# Mutations in a minibinder against a Lactobacillales transcriptional regulator

The target was a helix-turn-helix transcriptional regulator from Lactobacillales.

Target sequence: MKSVYSENIGKIMYQKGMTQESLAKQSGLTRQTVNKVLGLGRKNIEDMSLETAISISRALDYNFPDLFSRNFDPNKASIYKEDNYLIIFTGNVKRIIKGKKQKLLSTSPGIQESTISDILNENITNPKISSLVSIANSIEKDLSILFTRGGHEDDI

Starting binder sequence: MSEELEEMRRDLEEAVENLREEAPHPDPGIPRRLDDAAARFRDLYRRVEETGDEELEAEAGAAYYEFFEIAWEYVFVRRNQ

Structure prediction before any mutation:
């Protein structure tokens, strides 16, 4: 499985005996959207929007940042907490890159500097997960950390 | 032909390639169902190309999602049993 998020969603669905149709209904998404989120051999599964990913996390009642963790265990209780995950992400990124300018971020493959700036200035309020992945990779941090309050630890 | 159907074709062909690289499935019926579903989609896609028929385009879309329902069984049911 290429995406940690997609793998974790699939594990939860399997554990709960949940169908794609049931998840779609609970999350307010189409069956087609849920199917694409699961990847299932597709190449570009990180094209989903942040709001789509949050909606699925809320429907499954799992802590949103944890769904991006390779150590995720669906058998351990970790309930969904409503929060502004974009603001948490941008706050963490800004603190991590303090003094390093956005130039470091613009050298990341797959994302334009103008898109990075728009995300960090909150001009884009529902970015693609792939854009957030690109930013996370450029600063060598996991998305699970960047979606967590205080994830900027060691903001050097 | 719609851009959505062309994207579906690309998704399906990428998935066929990627899923072939998986270890052999312990239930040989599932790989057969997957191949059959892919063939059905390809046939419907070709017929939409030839006719532009909107009802066939809807059937091709349904076949696309049927393929990925079987892919779900291939990837997750096998891996979690």
């Amino acid at each position: 499985m290429k995406s940690v998020y997609s793998e974790n969603i699939g594990k939860i669905m399997y554990q709960k005996g949940m169908t794609q149709e049931s998840l779609a209904k609970q999350s307010g998404l189409t069956r087609q959207t849920v199917n694409k989120v699961l990847g299932l051999g597709r190449k570009n599964i990180e094209d989903m929007s942040l709001e789509t990913a949050i909606s699925i996390s809320r429907a499954l009642d799992y802590n949103f940042p944890d769904l991006f963790s390779r150590n995720f265990d669906p058998n351990k209780a970790s309930i969904y907490k409503e929060d502004n995950y974009l603001i948490i992400f941008t706050g963490n990124v800004k603190r991590i890159i303090k003094g390093k300018k956005q130039k470091l971020l613009s050298t990341s493959p797959g994302i334009q500097e103008s898109t990075i700036s728009d995300i960090l200035n909150e001009n884009i309020t529902n970015p693609k997960i792939s854009s957030l992945v690109s930013i996370a990779n450029s600063i060598e941090k996991d998305l699970s950390i960047l979606f967590t309050r205080g994830g900027h630890e060691d903001d050097i | 032909m719609s851009e959505e159907l062309e994207e579906m074709r690309r998704d399906l062909e990428e998935a066929v390639e990627n899923l072939r690289e998986e270890a052999p499935h312990p239930d040989p019926g599932i790989p057969r169902r997957l191949d059959d579903a892919a063939a059905r989609f390809r046939d419907l896609y070709r017929r939409v190309e030839e006719t532009g028929d909107e009802e066939l385009e809807a059937e091709a879309g349904a076949a696309y999602y049927e393929f990925f329902e079987i892919a779900w069984e291939y990837v997750f049911v096998r891996r979690n049993q």

All structures here were modeled, so every effect on binding is a prediction, not a measurement.

Mutant 1. By the model's reckoning, N18S was a far weaker binder than the parent (the best design so far, here the starting one). N18, in binder helix 1, had rested against target G41 and hydrogen-bonded to its backbone. The mutant had no reliable pose, perhaps because serine was too short to reach that loop.

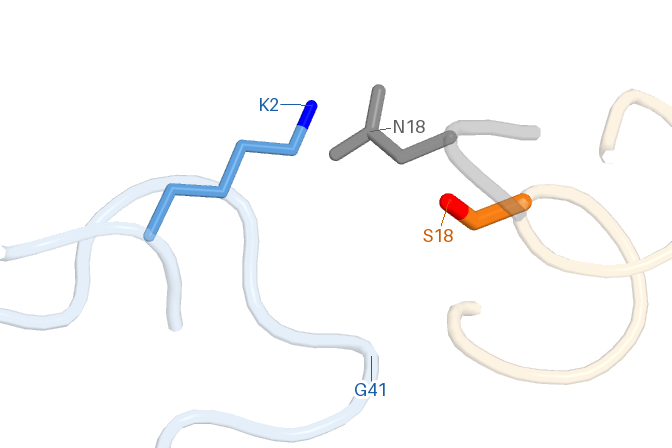
N18S near target K2 and G41, with the old side chain gray, the new one orange and target residues blue. Throughout, dashed lines are the polar contacts of just the one model drawn; only those that persist from model to model count as bonds in the text.

Mutant 2. After E14Y+Q81M, predicted affinity was lower. Binder E14 had hydrogen-bonded to the backbone of target K43, whereas the tyrosine lay against target G41 and R42. Terminal Q81 had grazed target Y14, and methionine found no lasting contact. The pose shifted, costing binder N18 its hydrogen bond and bringing binder R10 near the like charge of target R42.

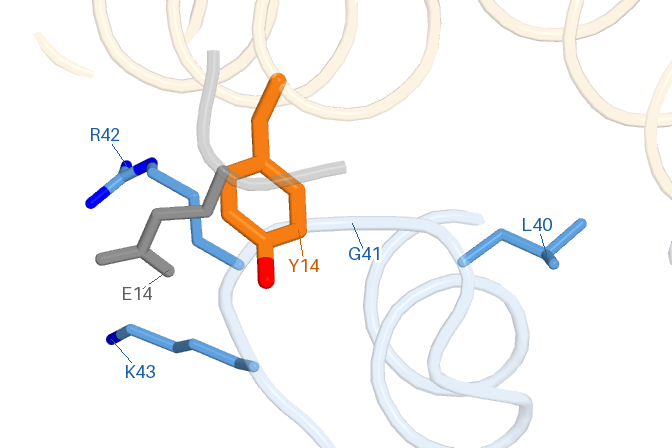
E14Y with target L40, G41, R42 and K43.

Mutant 3. Y64F+F68L likely made a much poorer binder than the parent. In binder helix 3, Y64 had hydrogen-bonded to target R42, and F68 had packed against target L40 and R42. The pair removed a hydroxyl and an aromatic ring from beside the same arginine. Either loss could explain why no dependable pose emerged.

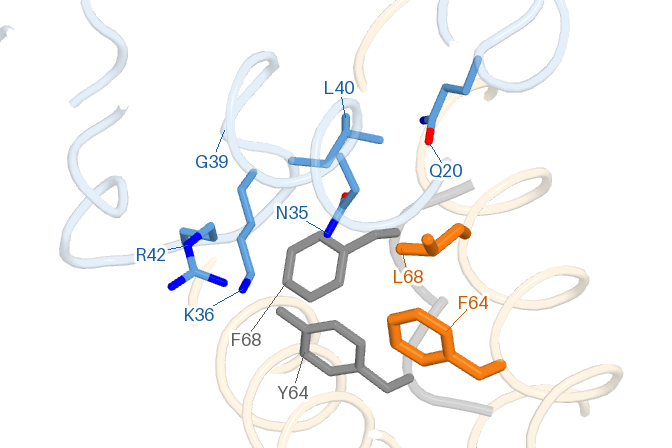
Y64F+F68L with target Q20, N35, K36, G39, L40 and R42.

Mutant 4. With N18A+L19R included, the binder was predicted to fall far short of the parent, and its placement was uncertain. Alanine could not reproduce the side-chain hydrogen bond from binder N18 to target G41. Arginine put a charge where binder L19 had brushed hydrophobic target L40. The result echoed N18S, though L19R may have contributed.

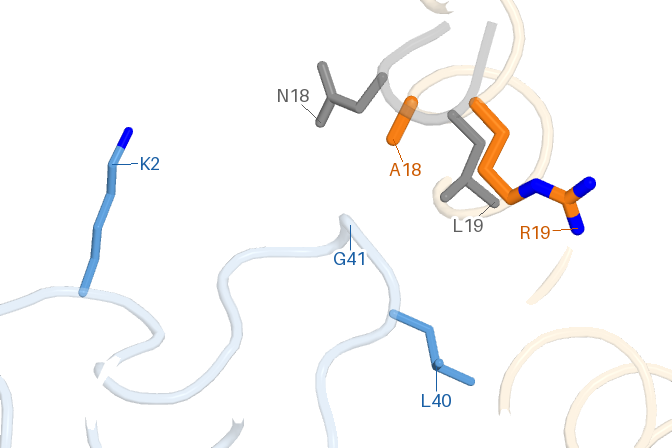
N18A+L19R near target K2, L40 and G41.

Mutant 5. D11E+A15L, placed in the parent, shifted predicted binding sharply for the worse, leaving no credible pose. In binder helix 1, D11 had formed a salt bridge with target R42, and A15 had sat against target G41. Both side chains grew, so the acid may have been misplaced, or leucine may have crowded the loop.

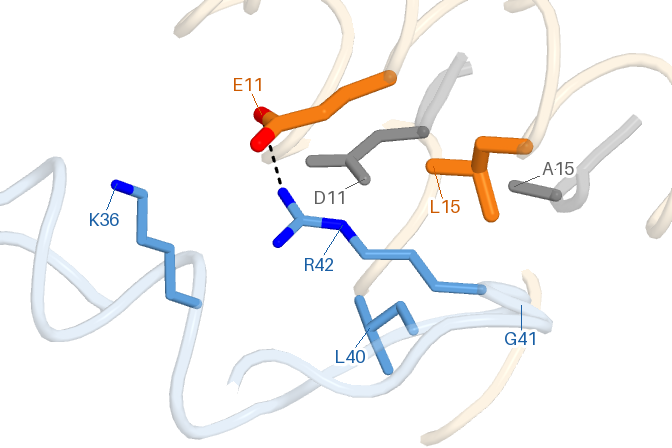
D11E+A15L with target K36, L40, G41 and R42.

Mutant 6. For E69D+A71I, expected binding was much weaker than the parent's. In binder helix 3, E69 had paired with target R31, while A71 lay at the edge of target L40. A shorter acid might not reach, and β-branched isoleucine might fit the helix poorly, but there was no trustworthy pose to check either idea.

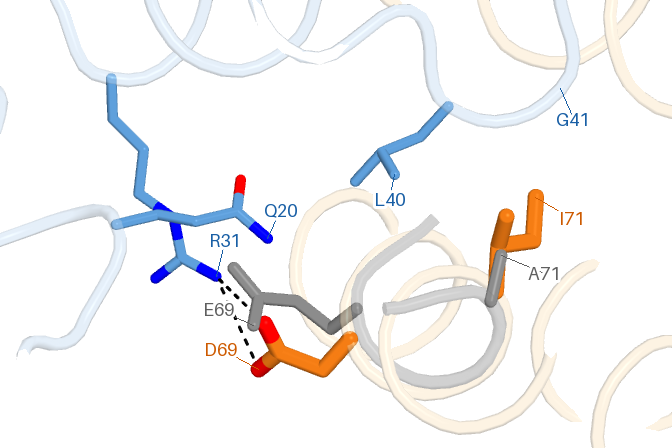
E69D+A71I with target Q20, R31, L40 and G41.

Mutant 7. The model judged Y64R+V75R a far weaker binder than the parent and could not place it with confidence. One arginine replaced binder Y64, the hydrogen-bond partner of target R42, inviting repulsion. The other replaced binder V75, which had packed against target L40. Either charge could have been responsible.

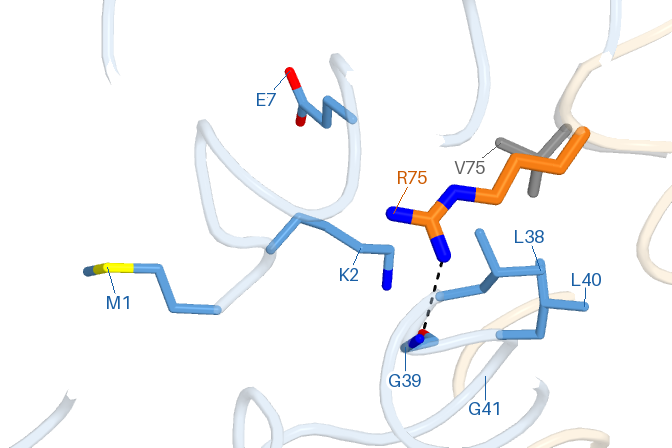
V75R near target M1, K2, E7 and L38 through G41.

Mutant 8. After W72F, predicted affinity was higher, and this mutant became the parent. W72, in binder helix 3, had packed against target G10, M13, L38 and L40. Phenylalanine kept them all and added target Y14, suggesting that the smaller ring fitted this hydrophobic patch better. Binder F68 gained a backbone hydrogen bond to target Q20, while binder E69 lost its salt bridge with target R31.

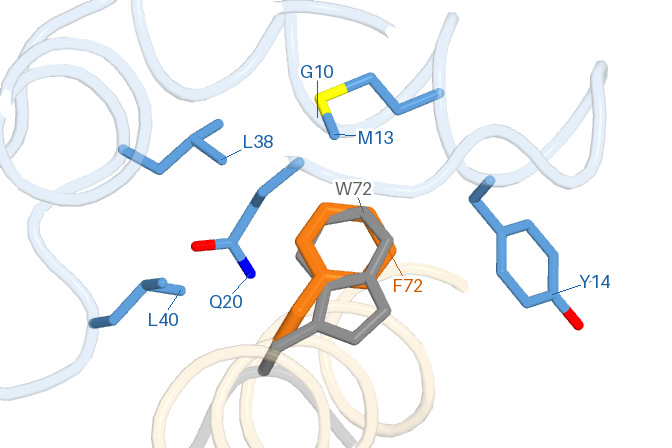
W72F with target G10, M13, Y14, Q20, L38 and L40.

Mutant 9. A71R was likely a much poorer binder than the parent, with no convincing pose. Binder A71 had made only glancing contact with target L40, so there was little to lose. More probably, a long, charged side chain could not be accommodated there. A need for small size would also fit the earlier mutant containing A71I.

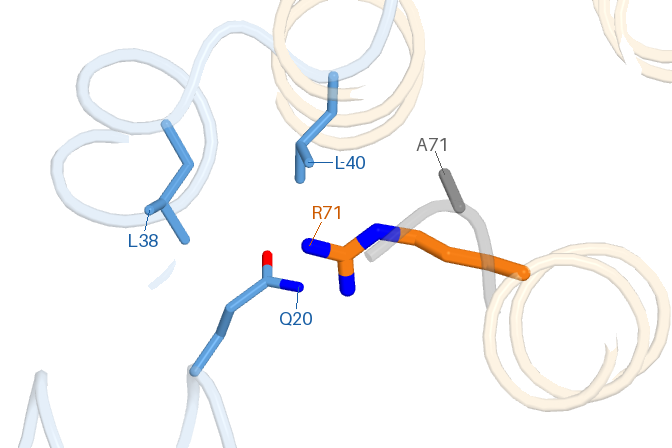
A71R, laid onto the parent's pose, with target Q20, L38 and L40.

Mutant 10. Carrying F68W, the binder was expected to track the parent closely. Like phenylalanine, tryptophan packed against target N35, L40 and R42 and kept the backbone hydrogen bond to target Q20. Binder V77 lost touch with target Y14. The site apparently accepted either ring, and the parent stayed unchanged.

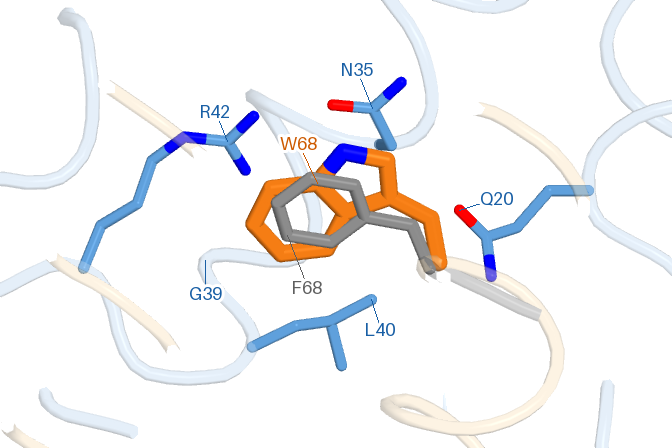
F68W with target Q20, N35, G39, L40 and R42.

Mutant 11. Introducing D11Q+R79W shifted predicted binding unfavorably. Glutamine at binder position 11 still hydrogen-bonded to target R42 but could not form a salt bridge. Near the end of binder helix 3, tryptophan traded R79's salt bridge with target E7 for packing against target K11. Two charge pairs disappeared together, and their costs could not be separated.

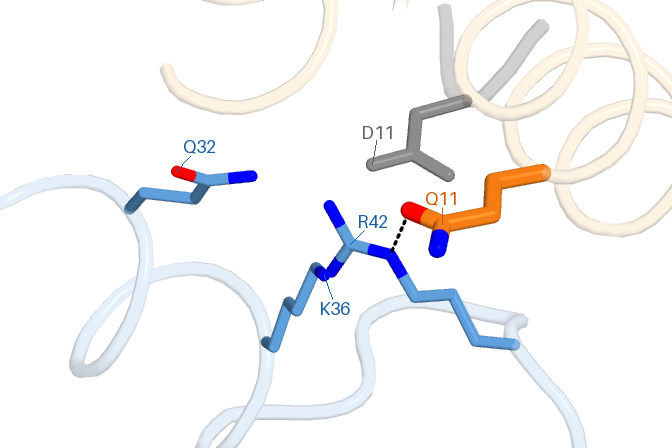
D11Q with target Q32, K36 and R42.

Mutant 12. For M8N+F68L, the expectation was much weaker binding than the parent's. Binder position 8, in helix 1, only skimmed target Q32 before and after. Leucine at 68 still touched target N35 but no longer L40 or R42, and binder Y64 lost its hydrogen bond to R42. The contacts pointed toward F68L, although it was never tested alone.

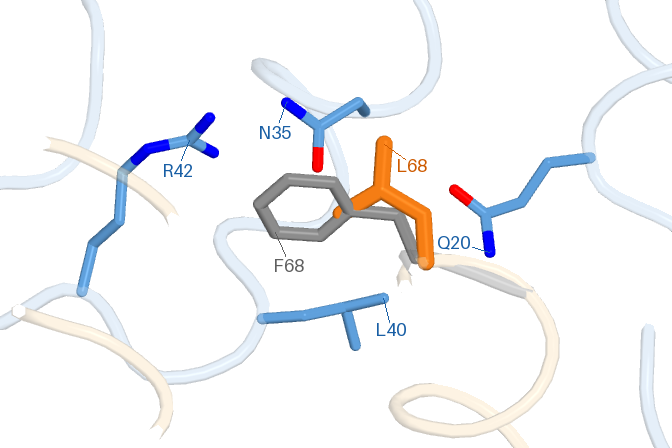
F68L with target Q20, N35, L40 and R42.

Mutant 13. By the model's estimate, E4A bound more weakly than the parent. E4, early in binder helix 1, had scarcely reached target Q32, and alanine made no persistent contact. So small a change in contacts did not explain the result.

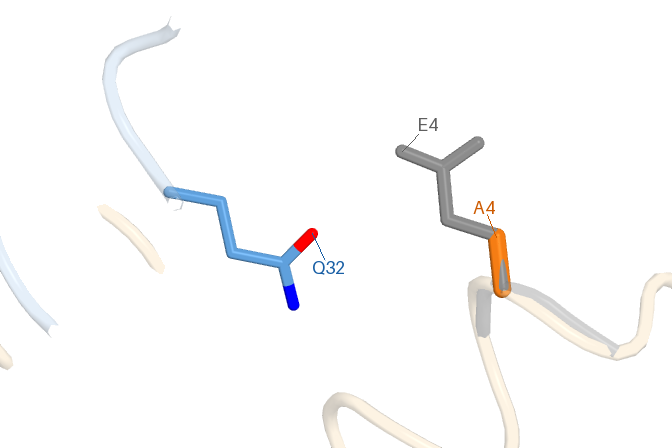
E4A near target Q32.

Mutant 14. After F72R, predicted affinity was far lower. Arginine still touched target M13 and L40 and hydrogen-bonded to the backbone of target M18, but it gave up the ring's contacts with target G10, Y14 and L38. Binder F76 also came away from target L40. One new hydrogen bond seemed poor compensation for putting a charge into a hydrophobic patch.

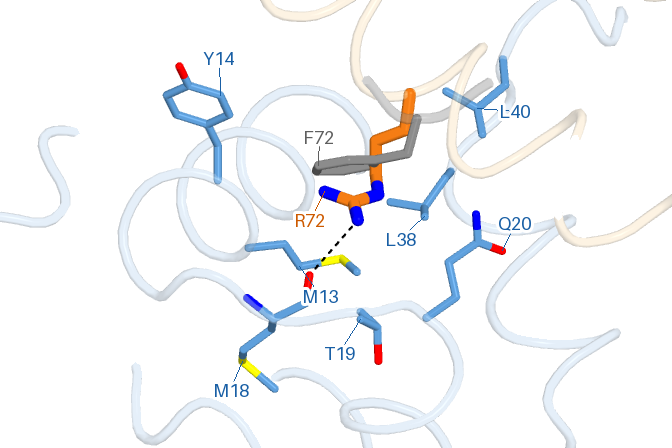
F72R with target M13, Y14, M18, T19, Q20, L38 and L40.

Mutant 15. Y65F+F68W likely gave a better binder than the parent, and both mutations were carried forward. The two helix 3 rings kept their partners: target R31 and Q32 for position 65, and target N35, L40 and R42 for 68. Binder Y64 gained packing and a hydrogen bond with target Q32. Since F68W alone had been neutral, the benefit presumably came from removing the hydroxyl at 65 or from the combination.

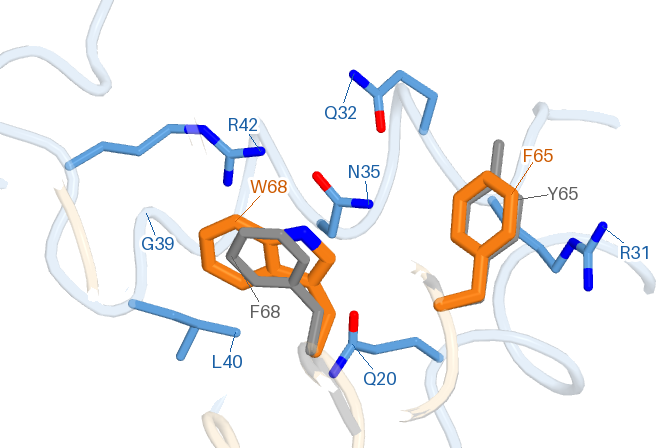
Y65F+F68W with target Q20, R31, Q32, N35, G39, L40 and R42.

Mutant 16. With E21A+E73I included, the binder was predicted to outbind the parent, which it replaced. Neither binder position, 21 in helix 1 or 73 in helix 3, contacted the target consistently before or after. Binder L19 gained packing against target L40, while binder D11 and N18 lost some against target R42 and G41. Removing two acids may have acted indirectly, but the contacts offered no clear explanation.

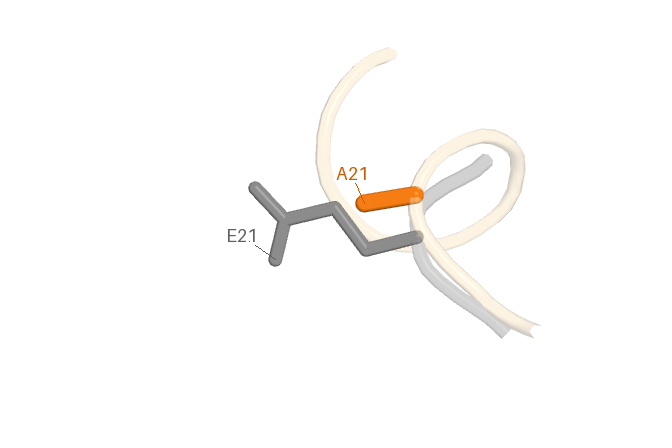
E21A, with no target residue close enough to draw.

Mutant 17. W68S, placed in the parent, moved predicted binding strongly in the unfavorable direction. Serine kept the backbone hydrogen bond to target Q20 and added another, but lost all the ring's packing against target N35, L40 and R42. Binder Y64 also left target Q32. This single mutation suggested that position 68 needed a broad side chain more than an extra polar contact.

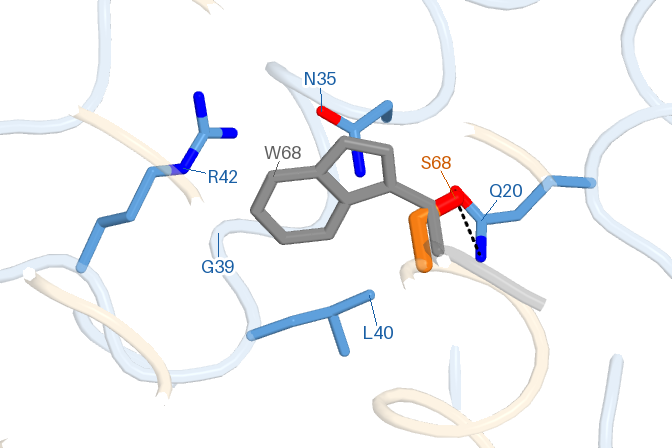
W68S with target Q20, N35, G39, L40 and R42.

Mutant 18. For F65H+W68F, expected binding was far weaker than the parent's. Both new rings kept their predecessors' partners, but binder Y64 lost its hydrogen bond to target Q32, and binder E14 its packing against target K43. Because the two rings at 68 had been comparable earlier, the more polar histidine beside target R31 was a plausible culprit, though an unproven one.

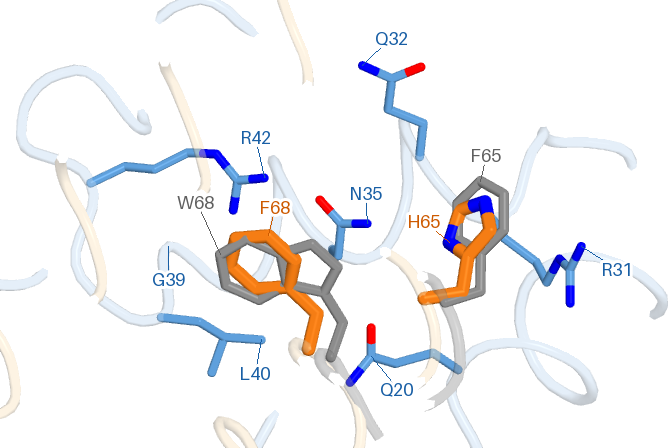
F65H+W68F with target Q20, R31, Q32, N35, G39, L40 and R42.

Mutant 19. The model rated W68F+V77E a weaker binder than the parent. Phenylalanine retained the tryptophan's partners, and glutamate, late in binder helix 3, touched target Y14 as valine had. Binder L19 lost its packing against target L40. An acid may have suited the aromatic neighbor poorly, or tryptophan may have mattered more alongside F65.

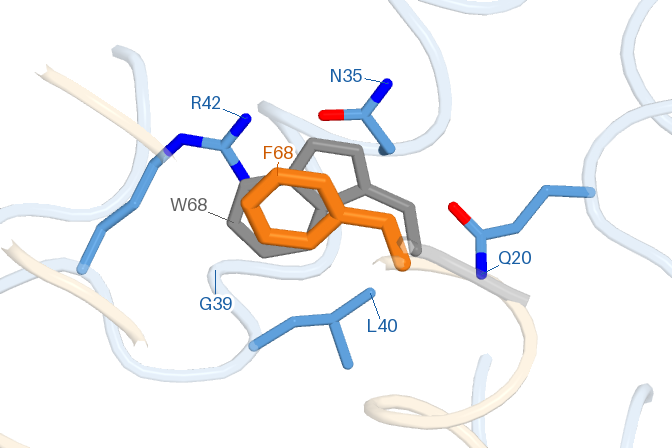
W68F with target Q20, N35, G39, L40 and R42.

The best design overall was mutant 16, which carried E21A+Y65F+F68W+W72F+E73I. It had a confidently modeled interface and was predicted to bind far better than the starting design.

Final binder sequence: MSEELEEMRRDLEEAVENLRAEAPHPDPGIPRRLDDAAARFRDLYRRVEETGDEELEAEAGAAYFEFWEIAFIYVFVRRNQ

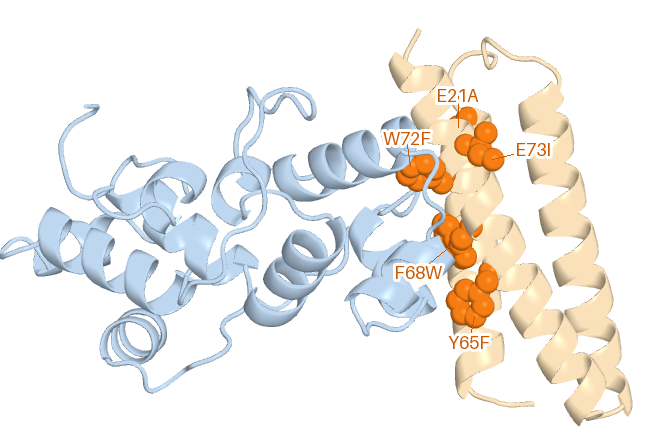
The final complex, with the target pale blue, the binder pale orange and the side chains that differ from the start as orange spheres.

Against this target, the predictions favored a row of aromatic side chains on binder helix 3. Position 72 did best as phenylalanine, against target G10, M13, Y14, L38 and L40. Position 68 called for tryptophan or phenylalanine over target N35, L40 and R42. The best design also had F65 against target R31 and Q32, and Y64 hydrogen-bonding to target Q32 and R42. Binder V75, F76 and V77 extended the hydrophobic face over target L40 and Y14.

On binder helix 1, the predictions favored keeping the residues that held the target's L40 to K43 loop. These were D11 for its salt bridge with R42, E14 and N18 for hydrogen bonds to the loop backbone, and small A15 and hydrophobic L19 for packing. Of these, only N18 was mutated alone.

The clearest things to avoid, by these predictions, were arginine at binder positions 71 or 72, serine at 18 or 68, and alanine at 4. Leucine at 68, histidine at 65 and new charges at 19, 64, 75 or 77 were also suspect, but appeared only in double mutants.